Biochemist: The target is a DUF952 domain-containing protein from Nitriliruptor, possibly just one domain of it: MLVEQPVTPILHIAVATEWEAAGSSYAPPAFTEDGFVHCSAPHQIATVADARFAGREDLVVLTIDSTRLTAPVVWEDLADEGQQFPHVYGPIDRTAVLEARPYRPGPDGRFPRPL

The starting antibody Fv, numbered sequentially along each chain, is: VH: QVQLTESGPGLVAPSQSLSITCTVSGFPLASYWMHWVRQPPGKGLEWLVVILTIGITSYNSALKSRLSISKDNSKSQVFLKMNSLQTDDTAMYYCARNESFKYWGQGTTLTVSS VL: DIELTQSPATLSVTPGDSVSLSCRASQSVTNNLHWYQQKSHESPRLLIKYRSTLASGIPSRFSGSGSGTDFTLSINSVETEDFGMYFCQQSRKFLYTFGGGTKLEIK

How does it sit?

Structural biologist: Read every structure and binding effect here as computed, not measured. Heavy-chain Trp33 rests against target Phe36 and Leu78 and hydrogen-bonds to Glu76 and Tyr89. In CDR-H3, Arg97 and Asn98 hold target Asp80. Light-chain Lys49 and Tyr50 meet target Ala79, while light-chain Arg92 pairs with target Glu33 and Asp34.

Biochemist: What does the first candidate do, with heavy-chain S100R and light-chain L33F and F94K?

Structural biologist: Predicted affinity falls. Heavy-chain Arg100 reaches target Ala79 and Glu81, and light-chain Lys94 bonds to the backbone of target Glu33 and Asp34. But light-chain Lys49 and Tyr50 let go, perhaps outweighing those gains. The starting design remains the parent, the best so far.

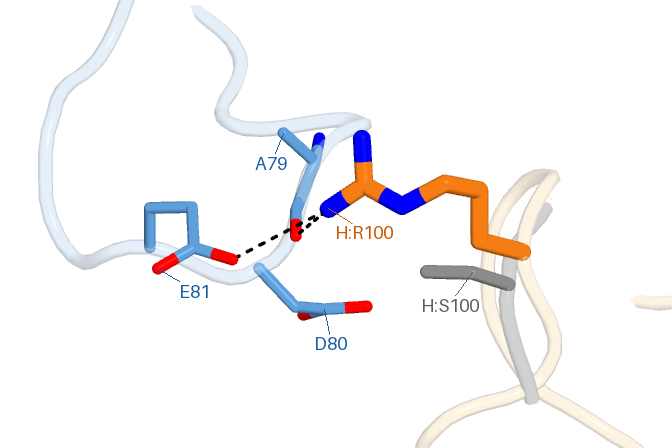
Heavy-chain S100R near target Ala79, Asp80 and Glu81, with the old side chain gray, the new one orange and the target blue. Dashes in these pictures mark polar contacts in a single prediction; some don't hold up in repeat predictions, and the text doesn't count them.

Biochemist: And heavy-chain E99H and S100R with light-chain F94K?

Structural biologist: The modelled interaction gets weaker. Heavy-chain His99 lies against target Leu78 as the glutamate does, and light-chain Lys94 only grazes the target. Heavy-chain Arg100 again takes target Ala79, possibly displacing light-chain Lys49 and Tyr50.

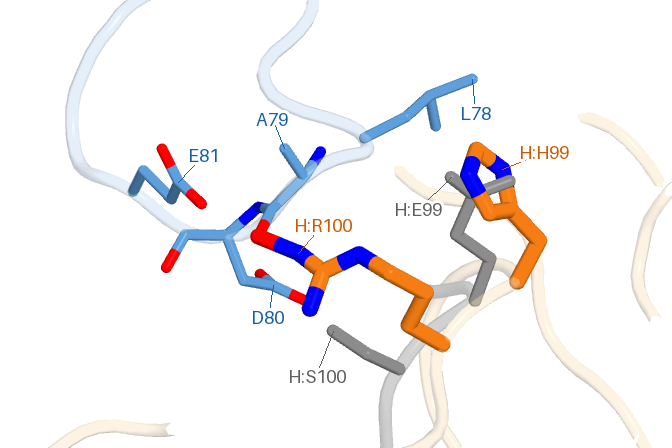
Heavy-chain S100R and E99H beside target Leu78 through Glu81.

Biochemist: What about heavy-chain R97H with light-chain K49W and Y50F?

Structural biologist: Predicted affinity is far lower, with no reliable pose. Shorter, mostly neutral histidine is probably a poor replacement in the salt bridge to target Asp80, though the light-chain substitutions also alter groups facing Ala79.

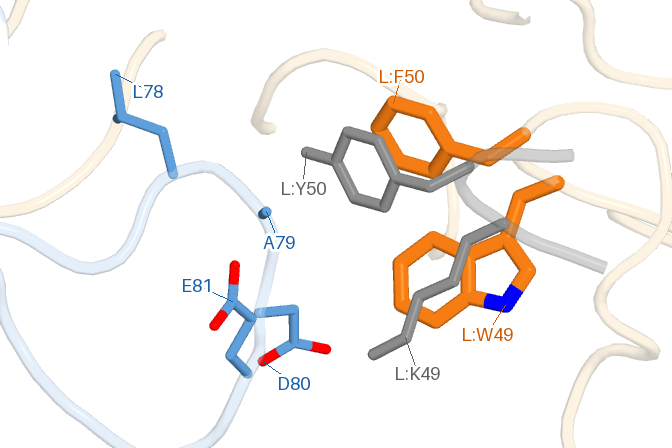
Light-chain K49W and Y50F near target Leu78 through Glu81.

Biochemist: Heavy-chain W33M and E99Y, plus light-chain Y50I?

Structural biologist: That is expected to hurt badly, and the complex becomes uncertain. Methionine lacks the broad ring and NH that heavy-chain Trp33 offers the target, one plausible cause among the three.

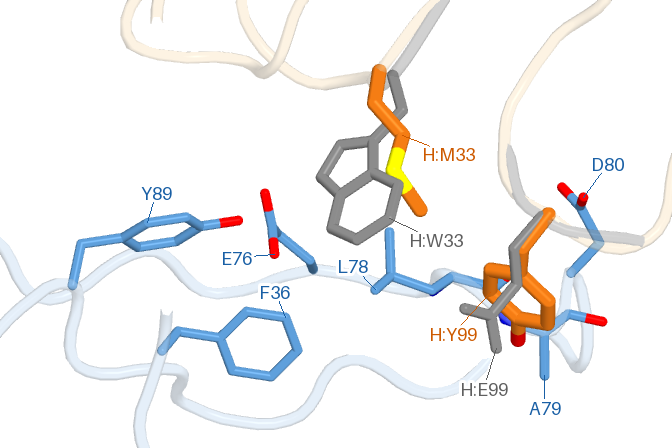
Heavy-chain W33M and E99Y overlaid on the parent's pose, near target Phe36, Glu76, Leu78 and Tyr89.

Biochemist: How do light-chain L33F, S91H and Y96W fare?

Structural biologist: Predicted affinity rises sharply, making this the parent. None of these positions steadily touches the target, before or after. Yet heavy-chain Glu99 gains a backbone bond to target Leu78, and heavy-chain Lys102 and Tyr103 settle against Asp80, while light-chain Lys49 and Arg92 lose some grip. The larger rings may reposition CDR-H3 indirectly.

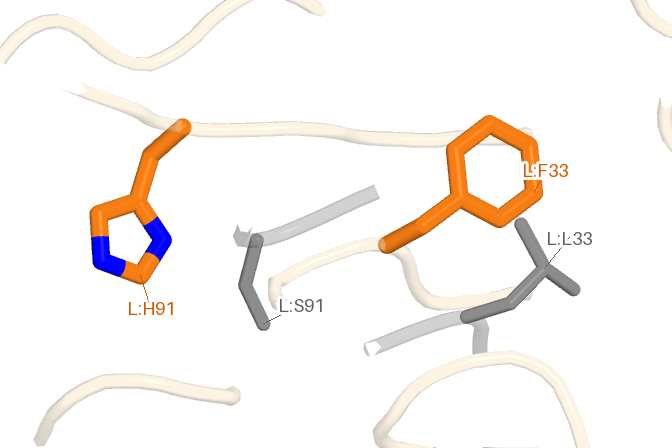
Light-chain L33F and S91H, with no target residue close enough to draw.

Biochemist: Next, heavy-chain L52F with light-chain Y50G and F94L?

Structural biologist: The modelled interaction gets much weaker, and no pose is dependable. The parent's light-chain Tyr50 covers target Ala79, and its Phe94 covers target Asp34 and Gly35. Losing those rings may matter, as may crowding near target Tyr89.

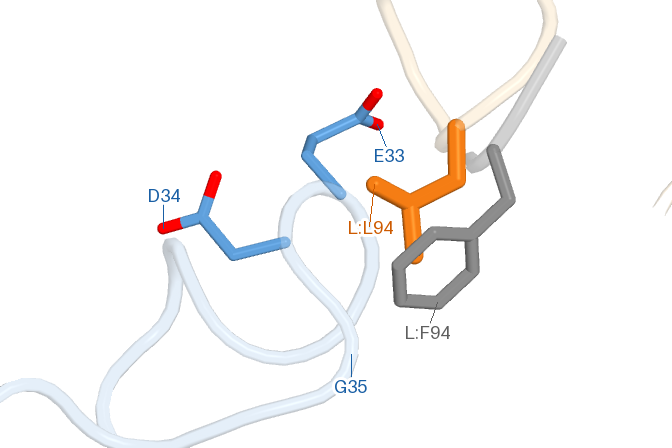
Light-chain F94L overlaid on the parent's pose, by target Glu33, Asp34 and Gly35.

Biochemist: And heavy-chain L52W, E99D and S100Y?

Structural biologist: Predicted affinity drops steeply, leaving the placement unresolved. Shortening heavy-chain Glu99 could cost packing on target Leu78, and the two new rings may not fit where the old residues just skim the target.

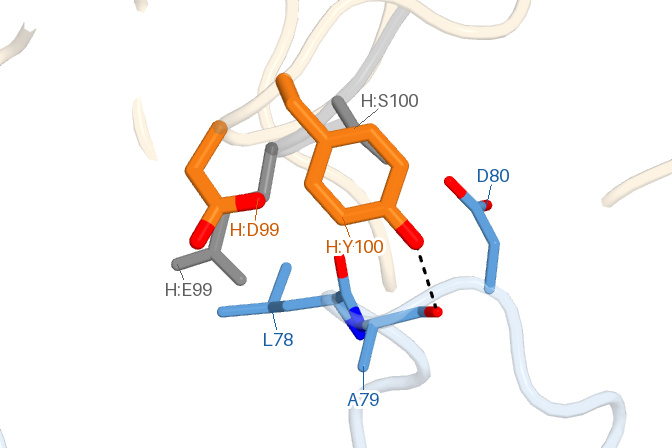
Heavy-chain S100Y and E99D near target Leu78, Ala79 and Asp80.

Biochemist: What happens with heavy-chain S31R, L52P and Y103P?

Structural biologist: They are expected to hurt greatly, with no trustworthy pose. Heavy-chain Tyr103 gives up the ring that lies against target Asp80, and prolines may distort the loops.

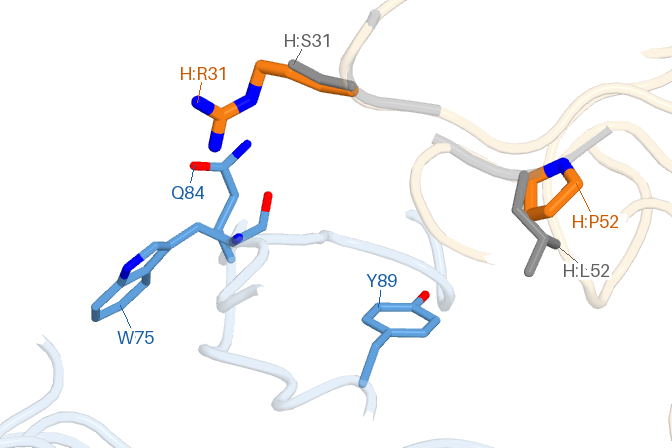
Heavy-chain S31R and L52P overlaid on the parent's pose, near target Trp75, Gln84 and Tyr89.

Biochemist: What about heavy-chain E99H and S100R with light-chain F94K, on the current parent?

Structural biologist: Predicted affinity is higher, and this becomes the parent. Light-chain Lys94 trades ring packing for bonds to the backbone of target Glu33 and Asp34. Heavy-chain His99 keeps its packing on target Leu78 but loses the backbone bond, Arg100 sits loosely, and Ser31 newly engages target Trp75 through Asp77. This same set is unfavorable on the starting design, so its effect depends on the light-chain background.

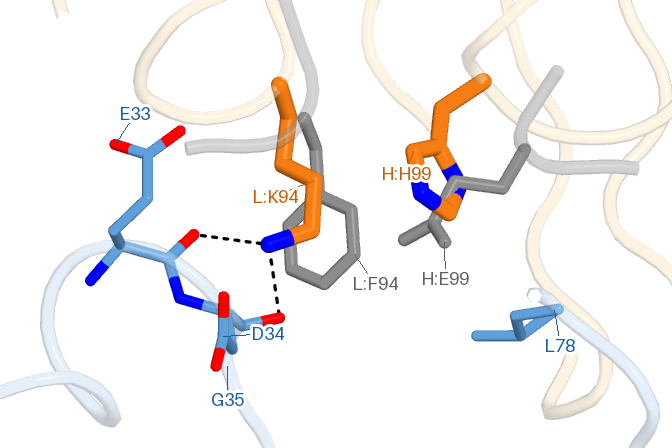
Light-chain F94K and heavy-chain E99H with target Glu33, Asp34, Gly35 and Leu78.

Biochemist: Now heavy-chain R100A and K102E with light-chain H91S?

Structural biologist: Predicted affinity falls a long way. Heavy-chain Glu102 puts negative charge beside target Asp80 just as Arg100's positive charge disappears, so repulsion is plausible. Heavy-chain Ser31 also loses its new contacts.

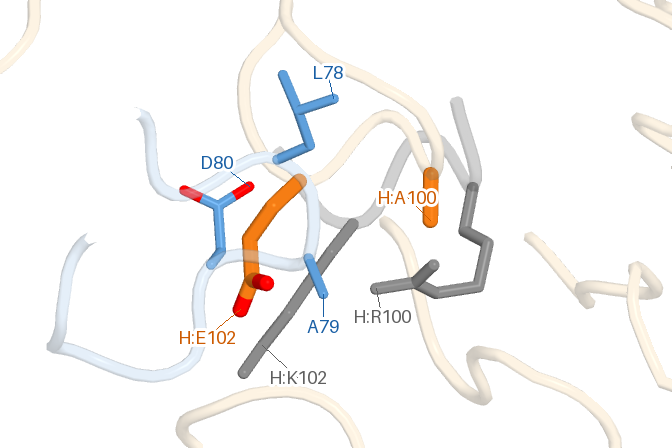
Heavy-chain R100A and K102E by target Leu78, Ala79 and Asp80.

Biochemist: Heavy-chain Y32R, W33E and N98K?

Structural biologist: The modelled interaction gets far weaker, with no convincing pose. All three parent residues hydrogen-bond to the target and pack around its Asp77, Leu78 or Asp80. Charged replacements probably cannot reproduce that fit.

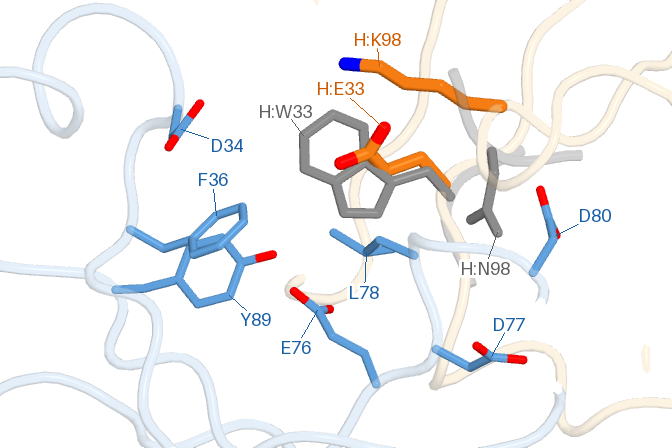
Heavy-chain W33E and N98K overlaid on the parent's pose, near target Phe36, Asp77, Leu78 and Asp80.

Biochemist: How about heavy-chain L52Y with light-chain R92E and K93S?

Structural biologist: Predicted affinity is much lower. Light-chain Ser93 preserves the backbone bond to target Glu33, but light-chain Glu92 brings a like charge close to that acid, a likely penalty. Heavy-chain Tyr52 finds no lasting contact.

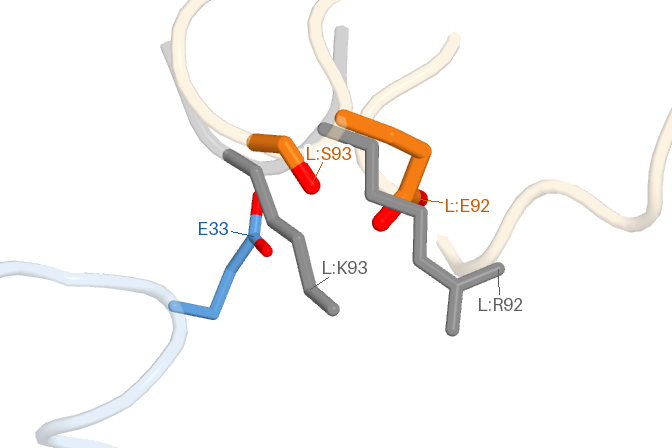
Light-chain K93S and R92E beside target Glu33.

Biochemist: And heavy-chain Y32K, W33Y and T53H?

Structural biologist: These are expected to hurt severely, and the docking is uncertain. Heavy-chain Tyr32 and Thr53 normally bond to target Asp77 and Glu76. Keeping an aromatic at heavy-chain position 33 is not enough in this combination.

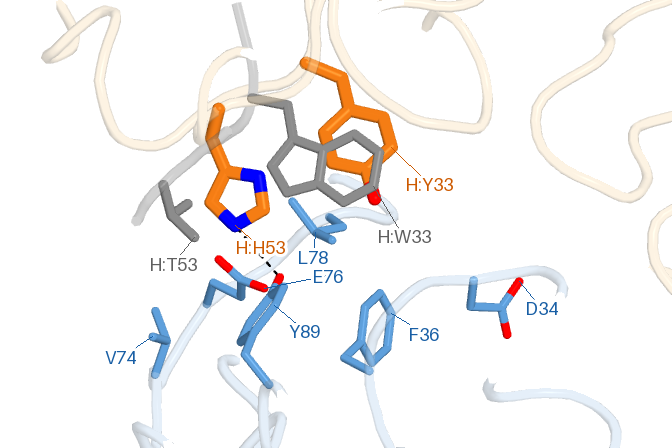
Heavy-chain W33Y and T53H near target Phe36, Glu76, Leu78 and Tyr89.

Biochemist: What of heavy-chain A30S with light-chain K49P and K93L?

Structural biologist: The modelled interaction gets stronger, so this is the new parent. Light-chain Leu93 keeps the backbone bond to target Glu33 and adds packing on Thr32, whose methyl group may suit leucine. Heavy-chain Ser30 only brushes the target, and light-chain Pro49 makes no steady contact. Heavy-chain Trp33 regains its bond to target Glu76, and Asn98 adds one to the Leu78 backbone.

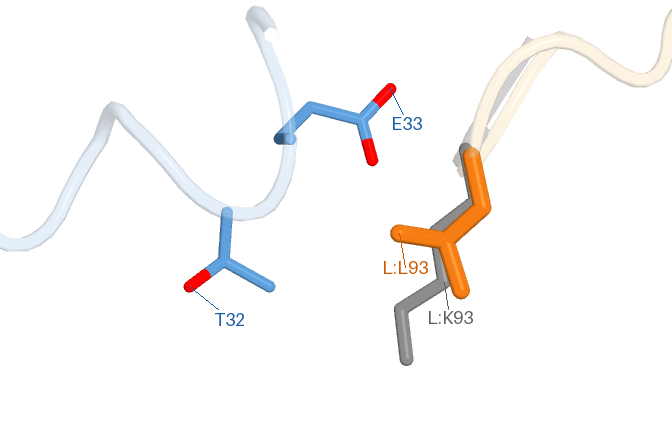
Light-chain K93L with target Thr32 and Glu33.

Biochemist: Heavy-chain S31G, Y32W and N98Y?

Structural biologist: Predicted affinity plunges, and no pose is credible. Glycine lacks the hydroxyl that heavy-chain Ser31 offers target Trp75 and Gln84. Tyrosine is probably too bulky to copy heavy-chain Asn98's bonds to target Asp77, Leu78 and Asp80.

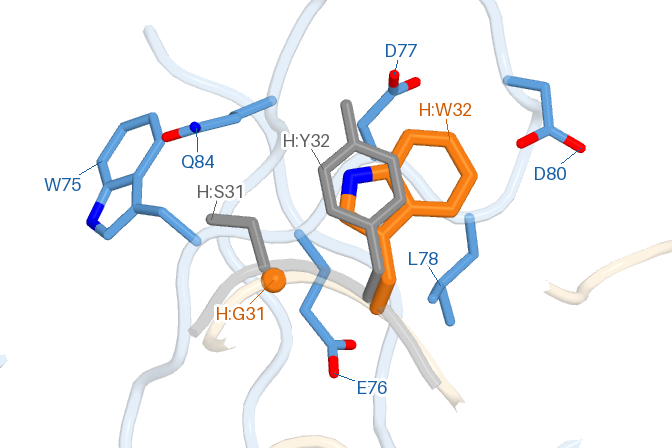
Heavy-chain S31G and Y32W overlaid on the parent's pose, near target Trp75, Asp77 and Gln84.

Biochemist: What about heavy-chain I54F and Y103L with light-chain L93K?

Structural biologist: Predicted affinity is far lower. Heavy-chain Phe54 still meets target Val74 and Tyr89, but heavy-chain Leu103 loses target Asp80 and light-chain Lys93 loses target Thr32. The missing packing may explain it.

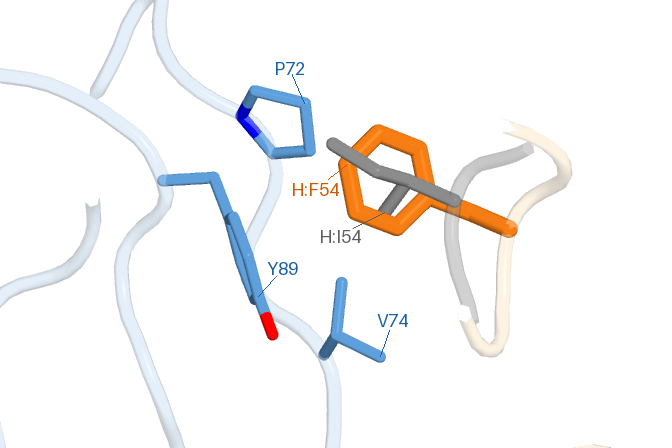
Heavy-chain I54F by target Pro72, Val74 and Tyr89.

Biochemist: And heavy-chain S31K and Y32R with light-chain L93F?

Structural biologist: The modelled interaction gets much weaker. Heavy-chain Lys31 and Arg32 lose their predecessors' hydrogen bonds, including those to target Asp77, and light-chain Phe93 touches target Glu33 instead of Thr32. Positive charge alone seems no substitute for fit.

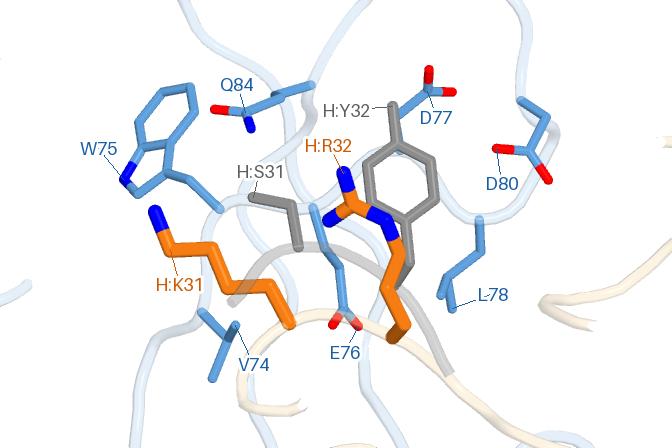
Heavy-chain S31K and Y32R near target Trp75, Glu76, Asp77 and Gln84.

Biochemist: Which design comes out best?

Structural biologist: The one carrying heavy-chain A30S, E99H and S100R with light-chain L33F, K49P, S91H, K93L, F94K and Y96W. Its predicted affinity is far higher than the start's, and its modelled interface is confident. Its sequence is: VH: QVQLTESGPGLVAPSQSLSITCTVSGFPLSSYWMHWVRQPPGKGLEWLVVILTIGITSYNSALKSRLSISKDNSKSQVFLKMNSLQTDDTAMYYCARNHRFKYWGQGTTLTVSS VL: DIELTQSPATLSVTPGDSVSLSCRASQSVTNNFHWYQQKSHESPRLLIPYRSTLASGIPSRFSGSGSGTDFTLSINSVETEDFGMYFCQQHRLKLWTFGGGTKLEIK

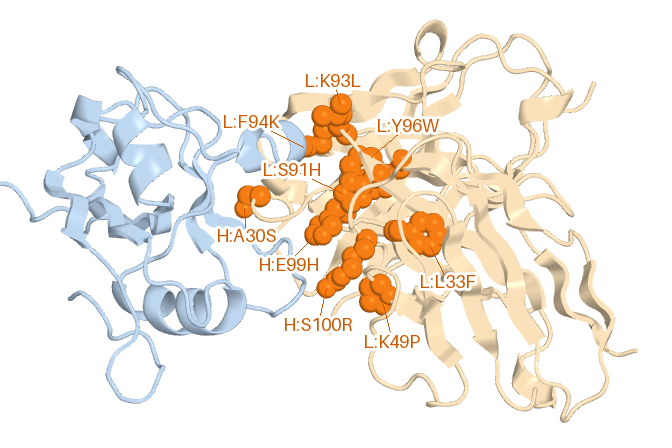
The whole final complex, with the target pale blue, the binder pale orange and side chains that differ from the start as orange spheres.

Biochemist: So what does this target want from a binder?

Structural biologist: The predictions favor a heavy chain fitted closely to target Val74 through Asp80. That means Trp33's large ring on target Phe36 and Leu78, compact polar Ser31, Thr53 and Asn98 for hydrogen bonds, Tyr32 at target Asp77, and hydrophobic Ile54 at target Val74 and Tyr89. Target Asp80 takes salt bridges from heavy-chain Arg97 and Arg100, plus packing from Tyr103.

On the light chain, they favor Leu93 against target Thr32, Lys94 donating to the Glu33 and Asp34 backbone, and larger rings at binder positions 33, 91 and 96. They disfavor acids near target Glu33 or Asp80, and long or bulky replacements for the compact hydrogen-bonding residues. Since substitutions come in groups, each residue's share remains an inference.